# A nanobody against a DUF4259 domain-containing protein

The target is a DUF4259 domain-containing protein from Kitasatospora.

Target sequence: MGSWDTGPFDNDDAADLGDELDEAAPERRAALVRAALTRALRKSDCLEHGDGLRAVAAAALVASHCPGGTPVTTAHGPRQPLPPLADLRPLAARAVARALGPDSELTEGWYAFAAYQTWRNELEHLQTVLRDPPPPTQATLF

Starting nanobody, numbered sequentially rather than by an antibody scheme: DVQLQASGGGSVQAGGSLRLSCVASQNISRFYYMGWYRQVPGSQRERVALINKKETAYAGSVEGRFTISRDNAKNSIYLQMNNLKPEDSAVYYCRALLSTSYWGQGTQVTVSS

Modelled complex:
């Protein structure tokens, strides 16, 4: 097990997103996930730490709806059901790429510490799930 | 709503020592990390030393000479600066990271040859 800060829901900003999802009406939850992702992709000189943490959490939720994805535990993630999120995969992949990039306060903060490689490995695994779409099947889930 | 007050700067000859302090208006255990940065006029602010709950990290140029520490009871971090060199002269800023960054006003360190 990594440090409390290395997993996608092992921080207060991600936990806040989980709470927002639990409090939102069911029909608004996909939009909240999308909003966390798009906010991380808005034009800016720097991806702020909180926006990055929420985007990684949102991307983990998307990945959990994709083949090869790992479920998000309810201990730190949302407890209420989410609609299908797999259509957000391309957006989530872009958000994770930005979080790993040079203009990210997440990378800046982790790079200096010994836990950097653990954090980076977890995000690269997440990105692998998001970028490696399964073959088309019978119908596309949302 | 987070305020940071840096102090402890001053003038010293090369080889000397200074200790910087940064006091936060809130419980520092809330922050993901804190640290010290420095800036010479006309240049970008550079990272000097960081501290979180488990570890510290230093810029290569200060490693072995500077020590960052924290005191949760006093809501403070410190930078002990030993064997100071003229190139250490700068305004030193403390930073605290939560969802966004909070910065102190800075304290001047001047090291003469």
């Amino acid at each position: 097990m990594g440090s409390w800060d290395t997993g996608p829901f092992d921080n207060d900003d991600a936990a806040d997103l989980g709470d927002e999802l639990d409090e939102a009406a069911p029909e608004r939850r996909a939009a909240l996930v999308r909003a966390a992702l798009t906010r991380a992709l808005r034009k800016s000189d720097c991806l702020e730490h909180g926006d990055g943490l929420r985007a990684v959490a949102a991307a983990a939720l998307v990945a959990s709806h994709c083949p090869g994805g790992t479920p998000v535990t309810t201990a730190h993630g949302p407890r209420q059901p989410l609609p299908p999120l797999a259509d957000l995969r391309p957006l989530a992949a872009r958000a994770v790429a930005r979080a790993l990039g040079p203009d990210s306060e997440l990378t800046e903060g982790w790079y200096a510490f010994a836990a950097y490689q653990t954090w980076r490995n977890e995000l690269e695994h997440l990105q692998t799930v998001l970028r490696d779409p399964p073959p088309p099947t019978q119908a596309t889930l949302f | 709503d987070v305020q940071l007050q840096a102090s402890g700067g001053g003038s010293v000859q090369a080889g000397g020592s200074l200790r910087l302090s940064c006091v936060a208006s809130q419980n520092i255990s809330r922050f993901y990390y804190m640290g010290w940065y420095r800036q010479v006029p006309g240049s970008q602010r550079e990272r000097v030393a960081l501290i979180n709950k488990k570890e510290t990290a230093y810029a290569g140029s200060v490693e072995g000479r500077f020590t960052i520490s924290r005191d949760n009871a006093k809501n403070s971090i410190y930078l002990q600066m030993n064997n100071l060199k003229p190139e250490d002269s700068a305004v030193y800023y403390c930073r605290a990271l939560l969802s966004t960054s909070y910065w102190g006003q800075g304290t001047q360190v001047t090291v003469s040859s």

Every structure here is a model, and every gain, loss or lack of change is estimated by computation, not measured.

## CDR3 and CDR2 at the target's His49 and Phe113

Trial 1 changes the binder's Leu97 to Pro, replacing a CDR3 side chain that rests against target His49. The variant is a much poorer predicted binder than the starting design, our initial reference. It has no reliable modelled pose. Proline restricts the backbone and lacks an amide hydrogen, so it may distort the loop.

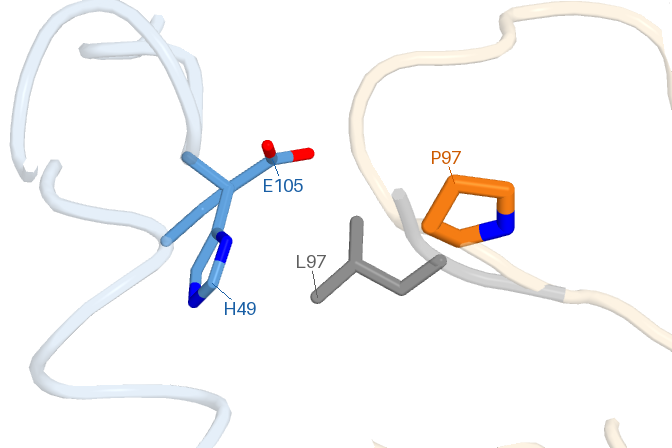
Leu97 to Pro, overlaid on the earlier pose near target His49 and Glu105, with the old side chain gray, the new one orange and target residues blue. Here and below, any dashes link polar atoms that lie close in one sampled model; a bond that most other predictions lack is treated as absent in the text.

Trial 2 combines Leu50 to Phe and Asn52 to Glu in CDR2, where both original residues lie against target Phe113. The predicted effect is strongly negative, and the variant cannot be placed with confidence. A larger ring could crowd Phe113, and a carboxylate could be costly to bury beside it, but the trial cannot separate these possibilities.

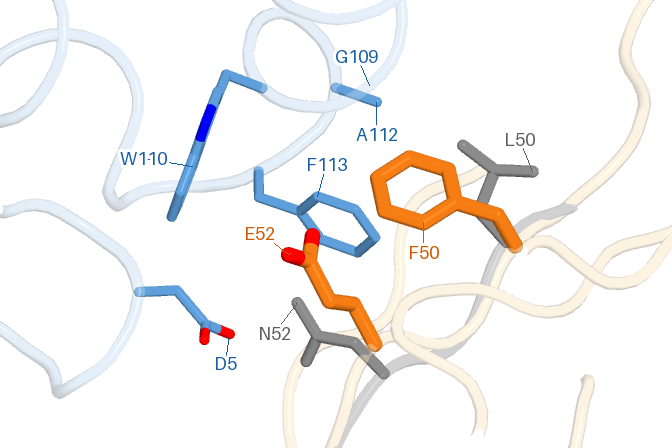
Leu50 to Phe and Asn52 to Glu, overlaid on the earlier pose near target Asp5, Trp110 and Phe113.

Trial 3 makes Ala57 to Ile and Leu97 to Ile. Ala57, in CDR2, touches target Ala112 and Phe113, while Leu97 meets target His49. The result is a better predicted binder and becomes the reference. Both isoleucines keep the same partners. Binder Tyr33 and Tyr37 gain hydrogen bonds to target His49 and Glu108, respectively, while binder Leu98 loses its backbone bond to His49. Branching near the backbone may improve the fit, though either substitution could be responsible.

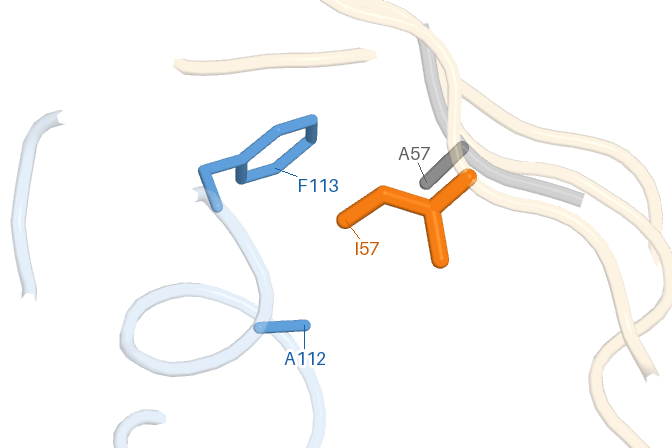
Ala57 to Ile, with target Ala112 and Phe113.

Trial 4 takes Ile57 to Val, shortening the side chain that sits on target Ala112 and Phe113. The predicted effect is positive, and Val57 is carried into the reference. Valine keeps both contacts. The new Tyr33 and Tyr37 bonds disappear, but the backbones of binder Ser29 and Phe31 now bond to that of target Gly2. Removing one carbon may let the nanobody settle at a more favorable angle.

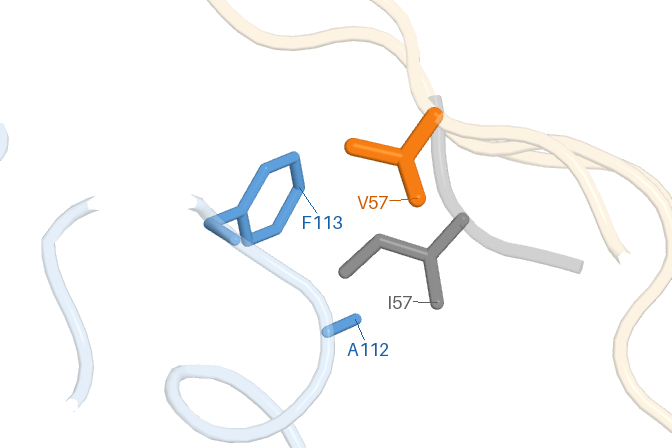
Ile57 to Val, with target Ala112 and Phe113.

## The CDRs from the target's N-terminus to Ala114

In trial 5, the substitution is Ile51 to Pro, at a CDR2 residue that only grazes target Met1. This is a much poorer predicted binder. Pro51 brushes target Phe113 instead, and both backbone bonds to target Gly2 vanish. Since Ile51 offers so little direct contact, its likely role is to support the shape of CDR2, which proline may disrupt.

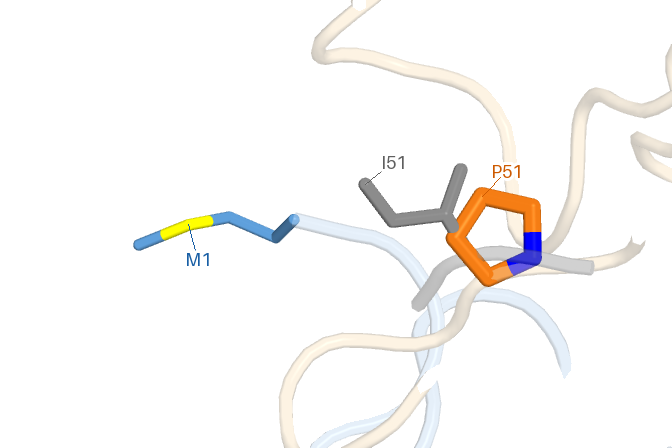
Ile51 to Pro, with target Met1.

Trial 6 pairs Tyr33 to Phe with Ser99 to Arg. Tyr33, in CDR1, contacts target Trp4, Gly109 and Phe113. Ser99, in CDR3, hydrogen-bonds to target Asp13 and to the backbone of Gly50. The predicted effect is neutral, so the reference stands. Phe33 keeps Gly109 and Phe113 but loses Trp4, and Arg99 trades the Asp13 bond for a salt bridge to target Glu48. Binder Arg95 loses its bridge to target Glu105, so gains and losses may cancel.

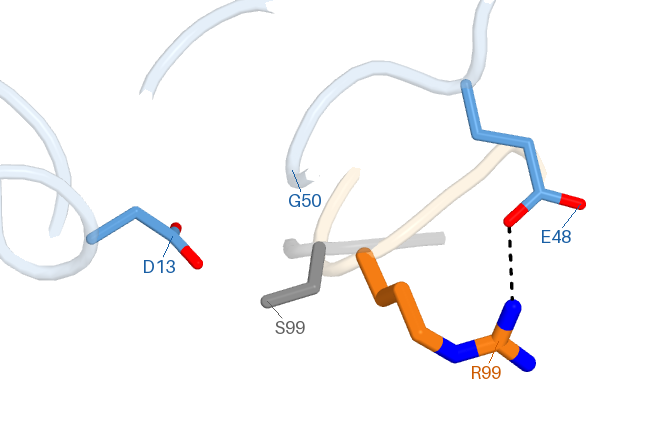
Ser99 to Arg, with target Asp13, Glu48 and Gly50.

Trial 7 introduces Glu55 to Phe and Arg95 to Asn. Glu55, in CDR2, leans on target Phe113 and bonds to the backbone of Ala114. Arg95, in CDR3, forms salt bridges with target Glu105 and Glu108. The prediction is for a far poorer binder, with no dependable pose. Phenylalanine's ring cannot reproduce the hydrogen bond and asparagine has no charge, but the share of each substitution is unknown.

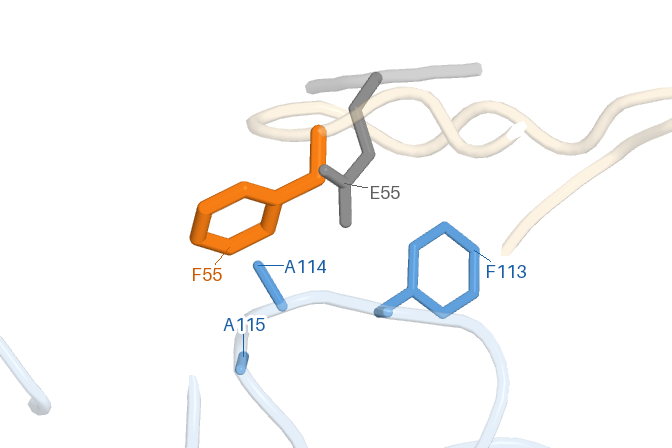
Glu55 to Phe, with target Phe113, Ala114 and Ala115.

Trial 8 tries Ser99 to Thr and Ser101 to Asn. These CDR3 serines hydrogen-bond to target Asp13 and Glu105, respectively. Together the substitutions have a negative predicted effect. Both bonds survive and Thr99 adds contact with target Gly50, but Arg95 loses its bridge to Glu105. The extra bulk may shift the loop, although these contacts give no firm explanation.

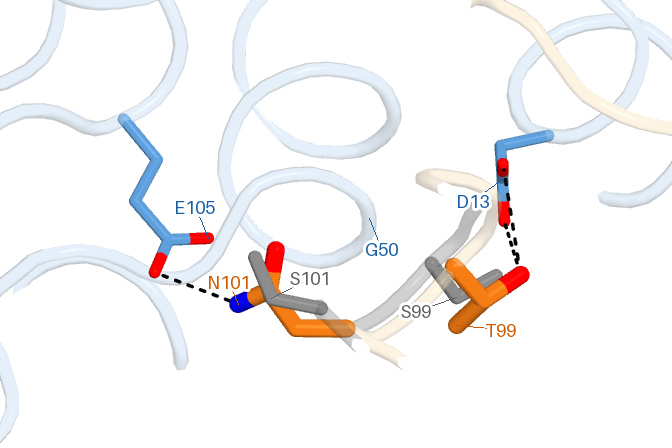
Ser99 to Thr and Ser101 to Asn, with target Asp13, Gly50 and Glu105.

Trial 9 joins Asn52 to Ser, beside target Phe113, with Ile97 to Leu, which restores the original residue against target His49. The pair makes a poorer predicted binder. Both contacts persist, and binder Leu97, Tyr32 and Tyr33 all reach target Trp110, while the backbone bonds to target Gly2 are lost. This suggests a shifted pose in which the new packing does not make up for what is given up.

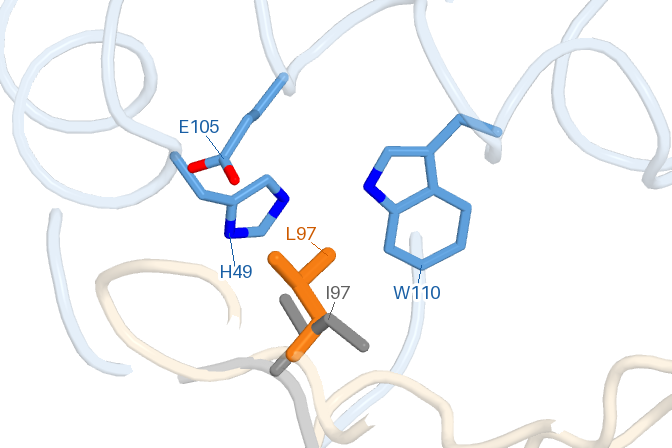
Ile97 to Leu, with target His49, Glu105 and Trp110.

Trial 10 changes only Asn52 to Ile, again at the contact with target Phe113. The predicted effect is strongly negative. Ile52 touches both Phe113 and target Trp4, but CDR1 loses its bonds to the backbones of target Gly2 and Asp12. An aromatic neighbor does not necessarily call for a hydrophobic side chain: asparagine's particular shape and polar amide may help organize this region.

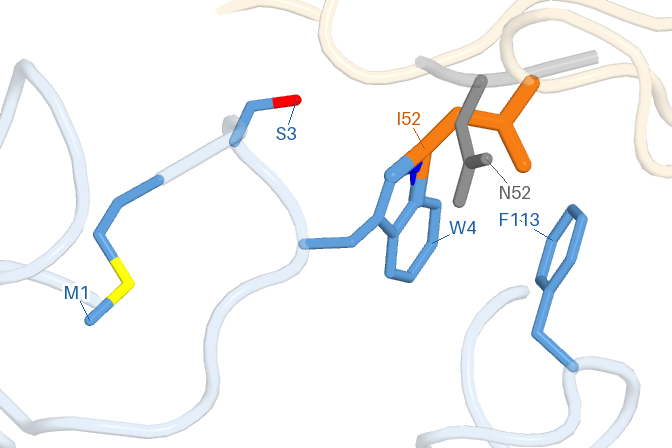
Asn52 to Ile, with target Met1, Ser3, Trp4 and Phe113.

## CDR1 and its partners around the target's Gly2 and Trp4

Trial 11 substitutes Phe31 to Ser in CDR1, at a residue whose backbone bonds to target Gly2. The variant is a poorer predicted binder. Ser31 makes no consistent contact with the target, and its neighbors Ser29 and Tyr32 lose their bonds to the backbones of target Gly2 and Asp12. A large nonpolar side chain here may help hold the loop in shape.

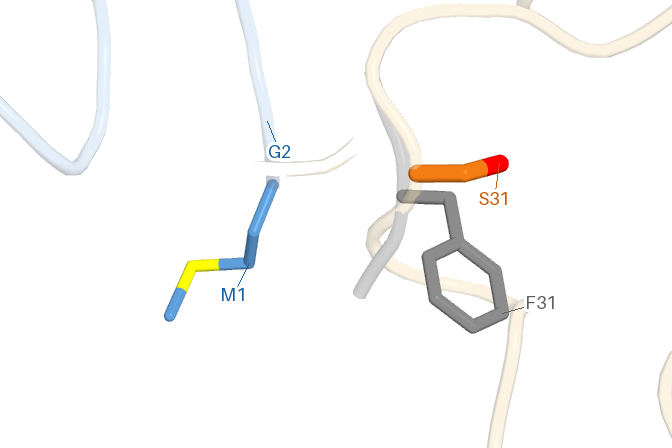
Phe31 to Ser, with target Met1 and Gly2.

Trial 12 couples Phe31 to Met with Arg95 to His, at the residues that provide a backbone bond to target Gly2 and salt bridges to target Glu105 and Glu108. The predicted effect is positive, and both substitutions enter the reference. Met31 only skims Gly2, and His95 has no lasting target contact. Instead, binder Thr100 and the Ser101 backbone gain bonds to Glu105, while Ser99 drops target Asp13 and bonds to the backbone of His49. CDR3 may sit better in this arrangement. Neither substitution can be credited alone, but the Arg95 bridges appear replaceable.

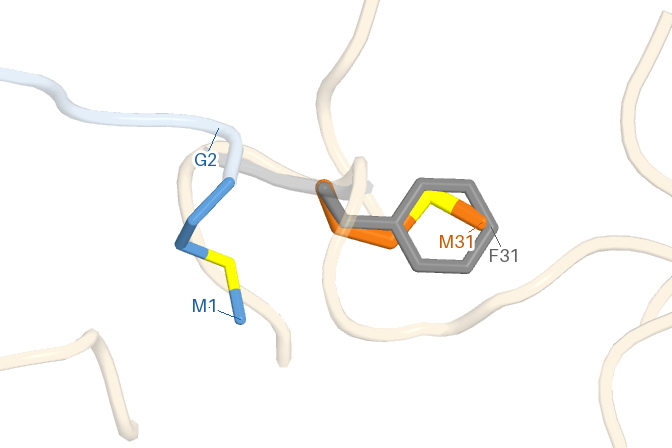
Phe31 to Met, with target Met1 and Gly2.

Trial 13 makes Tyr32 to Asp and Lys54 to Phe. Tyr32, in CDR1, packs against target Ser3, Trp4, Asn11, His49 and Leu53, and hydrogen-bonds to Asp12 and Asp13. Lys54, in CDR2, forms a salt bridge with target Asp5. A much poorer predicted binder results. Asp32 keeps hold of His49 alone and brings a negative charge close to Asp13, while Phe54 makes no stable contact. Lost packing, charge repulsion and the missing bridge could all contribute.

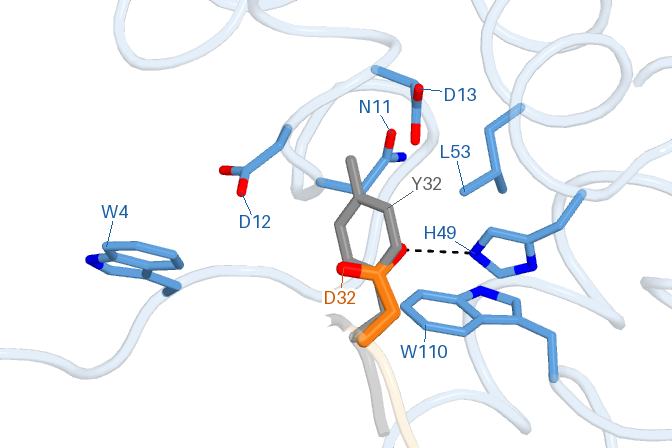
Tyr32 to Asp, with target Trp4, Asn11, Asp12, Asp13, His49 and Leu53.

Trial 14 combines Tyr33 to Met and Ile97 to Thr. Tyr33 spans target Trp4, Gly109 and Phe113, and Ile97 lies on target His49. Here the predicted effect is strongly negative. The new residues keep these partners except Trp4, and Ser29 loses its bond to target Gly2. A flexible chain may be a poor replacement for a flat ring, and threonine puts a hydroxyl into a previously nonpolar side chain.

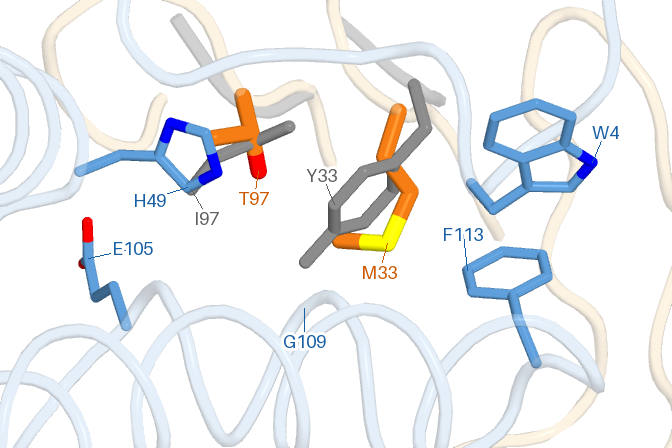
Tyr33 to Met and Ile97 to Thr, with target Trp4, His49, Gly109 and Phe113.

## CDR1 and CDR2 between the target's Gly2 and its Phe113 loop

Trial 15 brings together Ser29 to Trp and Glu55 to Met. Ser29 bonds through its backbone to target Gly2, while Glu55 contacts target Phe113 and bonds to the Ala114 backbone. The design is a far poorer predicted binder. Trp29 has no regular target partner, and Met55 only brushes Ala114. As in trial 7, a nonpolar residue at position 55 accompanies a large loss, which hints that the glutamate matters, though neither trial isolates it.

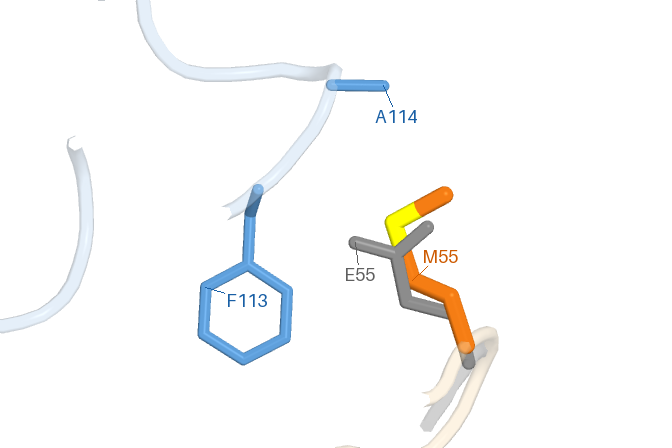
Glu55 to Met, with target Phe113 and Ala114.

Trial 16 is Tyr33 to Ala alone, removing the ring that contacts target Trp4, Gly109 and Phe113. Its predicted effect is negative. Ala33 reaches only Phe113, and binder Ser101 loses a hydrogen bond to target Glu105. A methyl group is probably too small to fill the space between the ring's former partners.

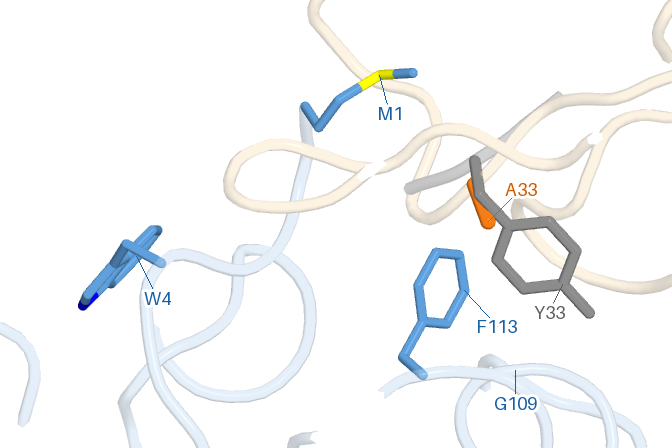
Tyr33 to Ala, with target Met1, Trp4, Gly109 and Phe113.

Trial 17 shortens two side chains with Val57 to Ala and Ile97 to Val, where the reference touches target Phe113 and His49, respectively. This gives a much poorer predicted binder. Both contacts remain and Ala57 also meets target Ala112, but binder Ser29, Leu98 and Thr100 lose their bonds to target Gly2, His49 and Glu105. The smaller residues may pack less snugly and let the loops drift.

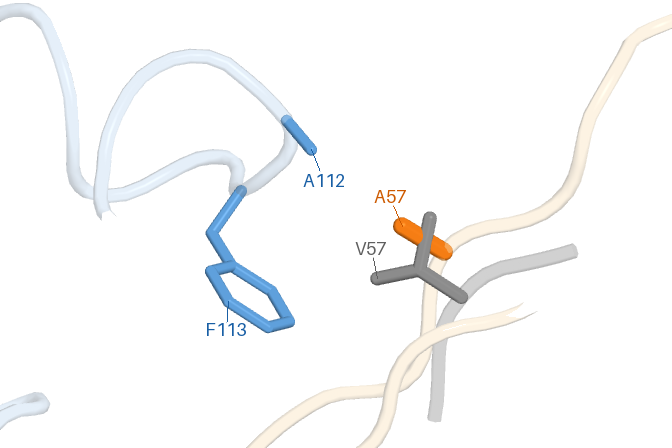
Val57 to Ala, with target Ala112 and Phe113.

Trial 18 pairs Tyr33 to Ser with Lys53 to Asn. Tyr33 again starts against target Trp4, Gly109 and Phe113, while Lys53, in CDR2, lightly touches target Met1 and Ser3. The predicted effect is negative. Asn53 gains a bond to the Ser3 backbone, but Ser33 retains only Phe113. The resemblance to trial 16 suggests that the missing ring is the main cost.

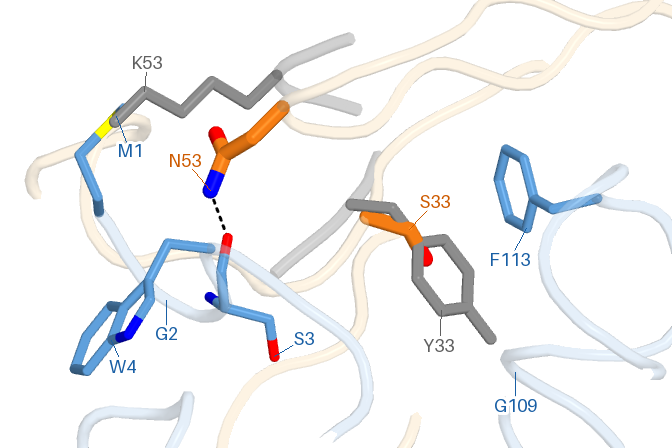
Tyr33 to Ser and Lys53 to Asn, with target Met1, Ser3, Trp4, Gly109 and Phe113.

## The whole interface

The best design is the reference from trial 12, carrying Phe31 to Met, Ala57 to Val, Arg95 to His and Leu97 to Ile. It is a far better predicted binder than the starting nanobody, and its interface is modelled with confidence.

Its sequence: DVQLQASGGGSVQAGGSLRLSCVASQNISRMYYMGWYRQVPGSQRERVALINKKETVYAGSVEGRFTISRDNAKNSIYLQMNNLKPEDSAVYYCHAILSTSYWGQGTQVTVSS

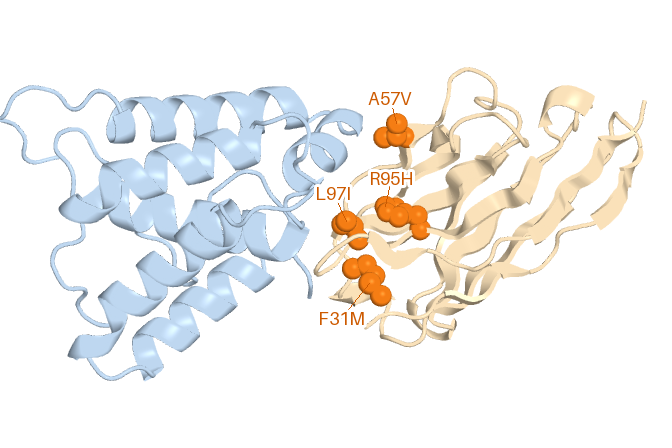
The final complex, with the target pale blue, the binder pale orange and side chains that differ from the start as orange spheres.

The predictions favor aromatic residues at the center of CDR1. Binder Tyr32 combines broad packing with hydrogen bonds to target Asp12 and Asp13, and Tyr33 covers target Trp4, Gly109 and Phe113. Phenylalanine appears tolerable at 33, at least alongside Arg99. Nearby, Ser29 bonds to target Gly2, and position 31 seems to prefer a sizable nonpolar residue.

Around target Phe113, the favored binder residues are Leu50, Asn52, Glu55 and Val57, with valine preferred to isoleucine at 57. Lys54 supplies a positive charge for target Asp5. In CDR3, the models favor Ile97 against target His49, backbone bonds from Leu98 and Ser99 to the His49 and Gly50 region, and small hydroxyl-bearing residues at 100 and 101 for target Glu105. With these bonds in place, position 95 need not form a salt bridge.

The predictions argue against proline at 51 or 97, isoleucine at 52, serine at 31 and small residues at 33. On the weaker evidence of paired substitutions, they also discourage an acid at 32, nonpolar residues at 55 and shortening both 57 and 97.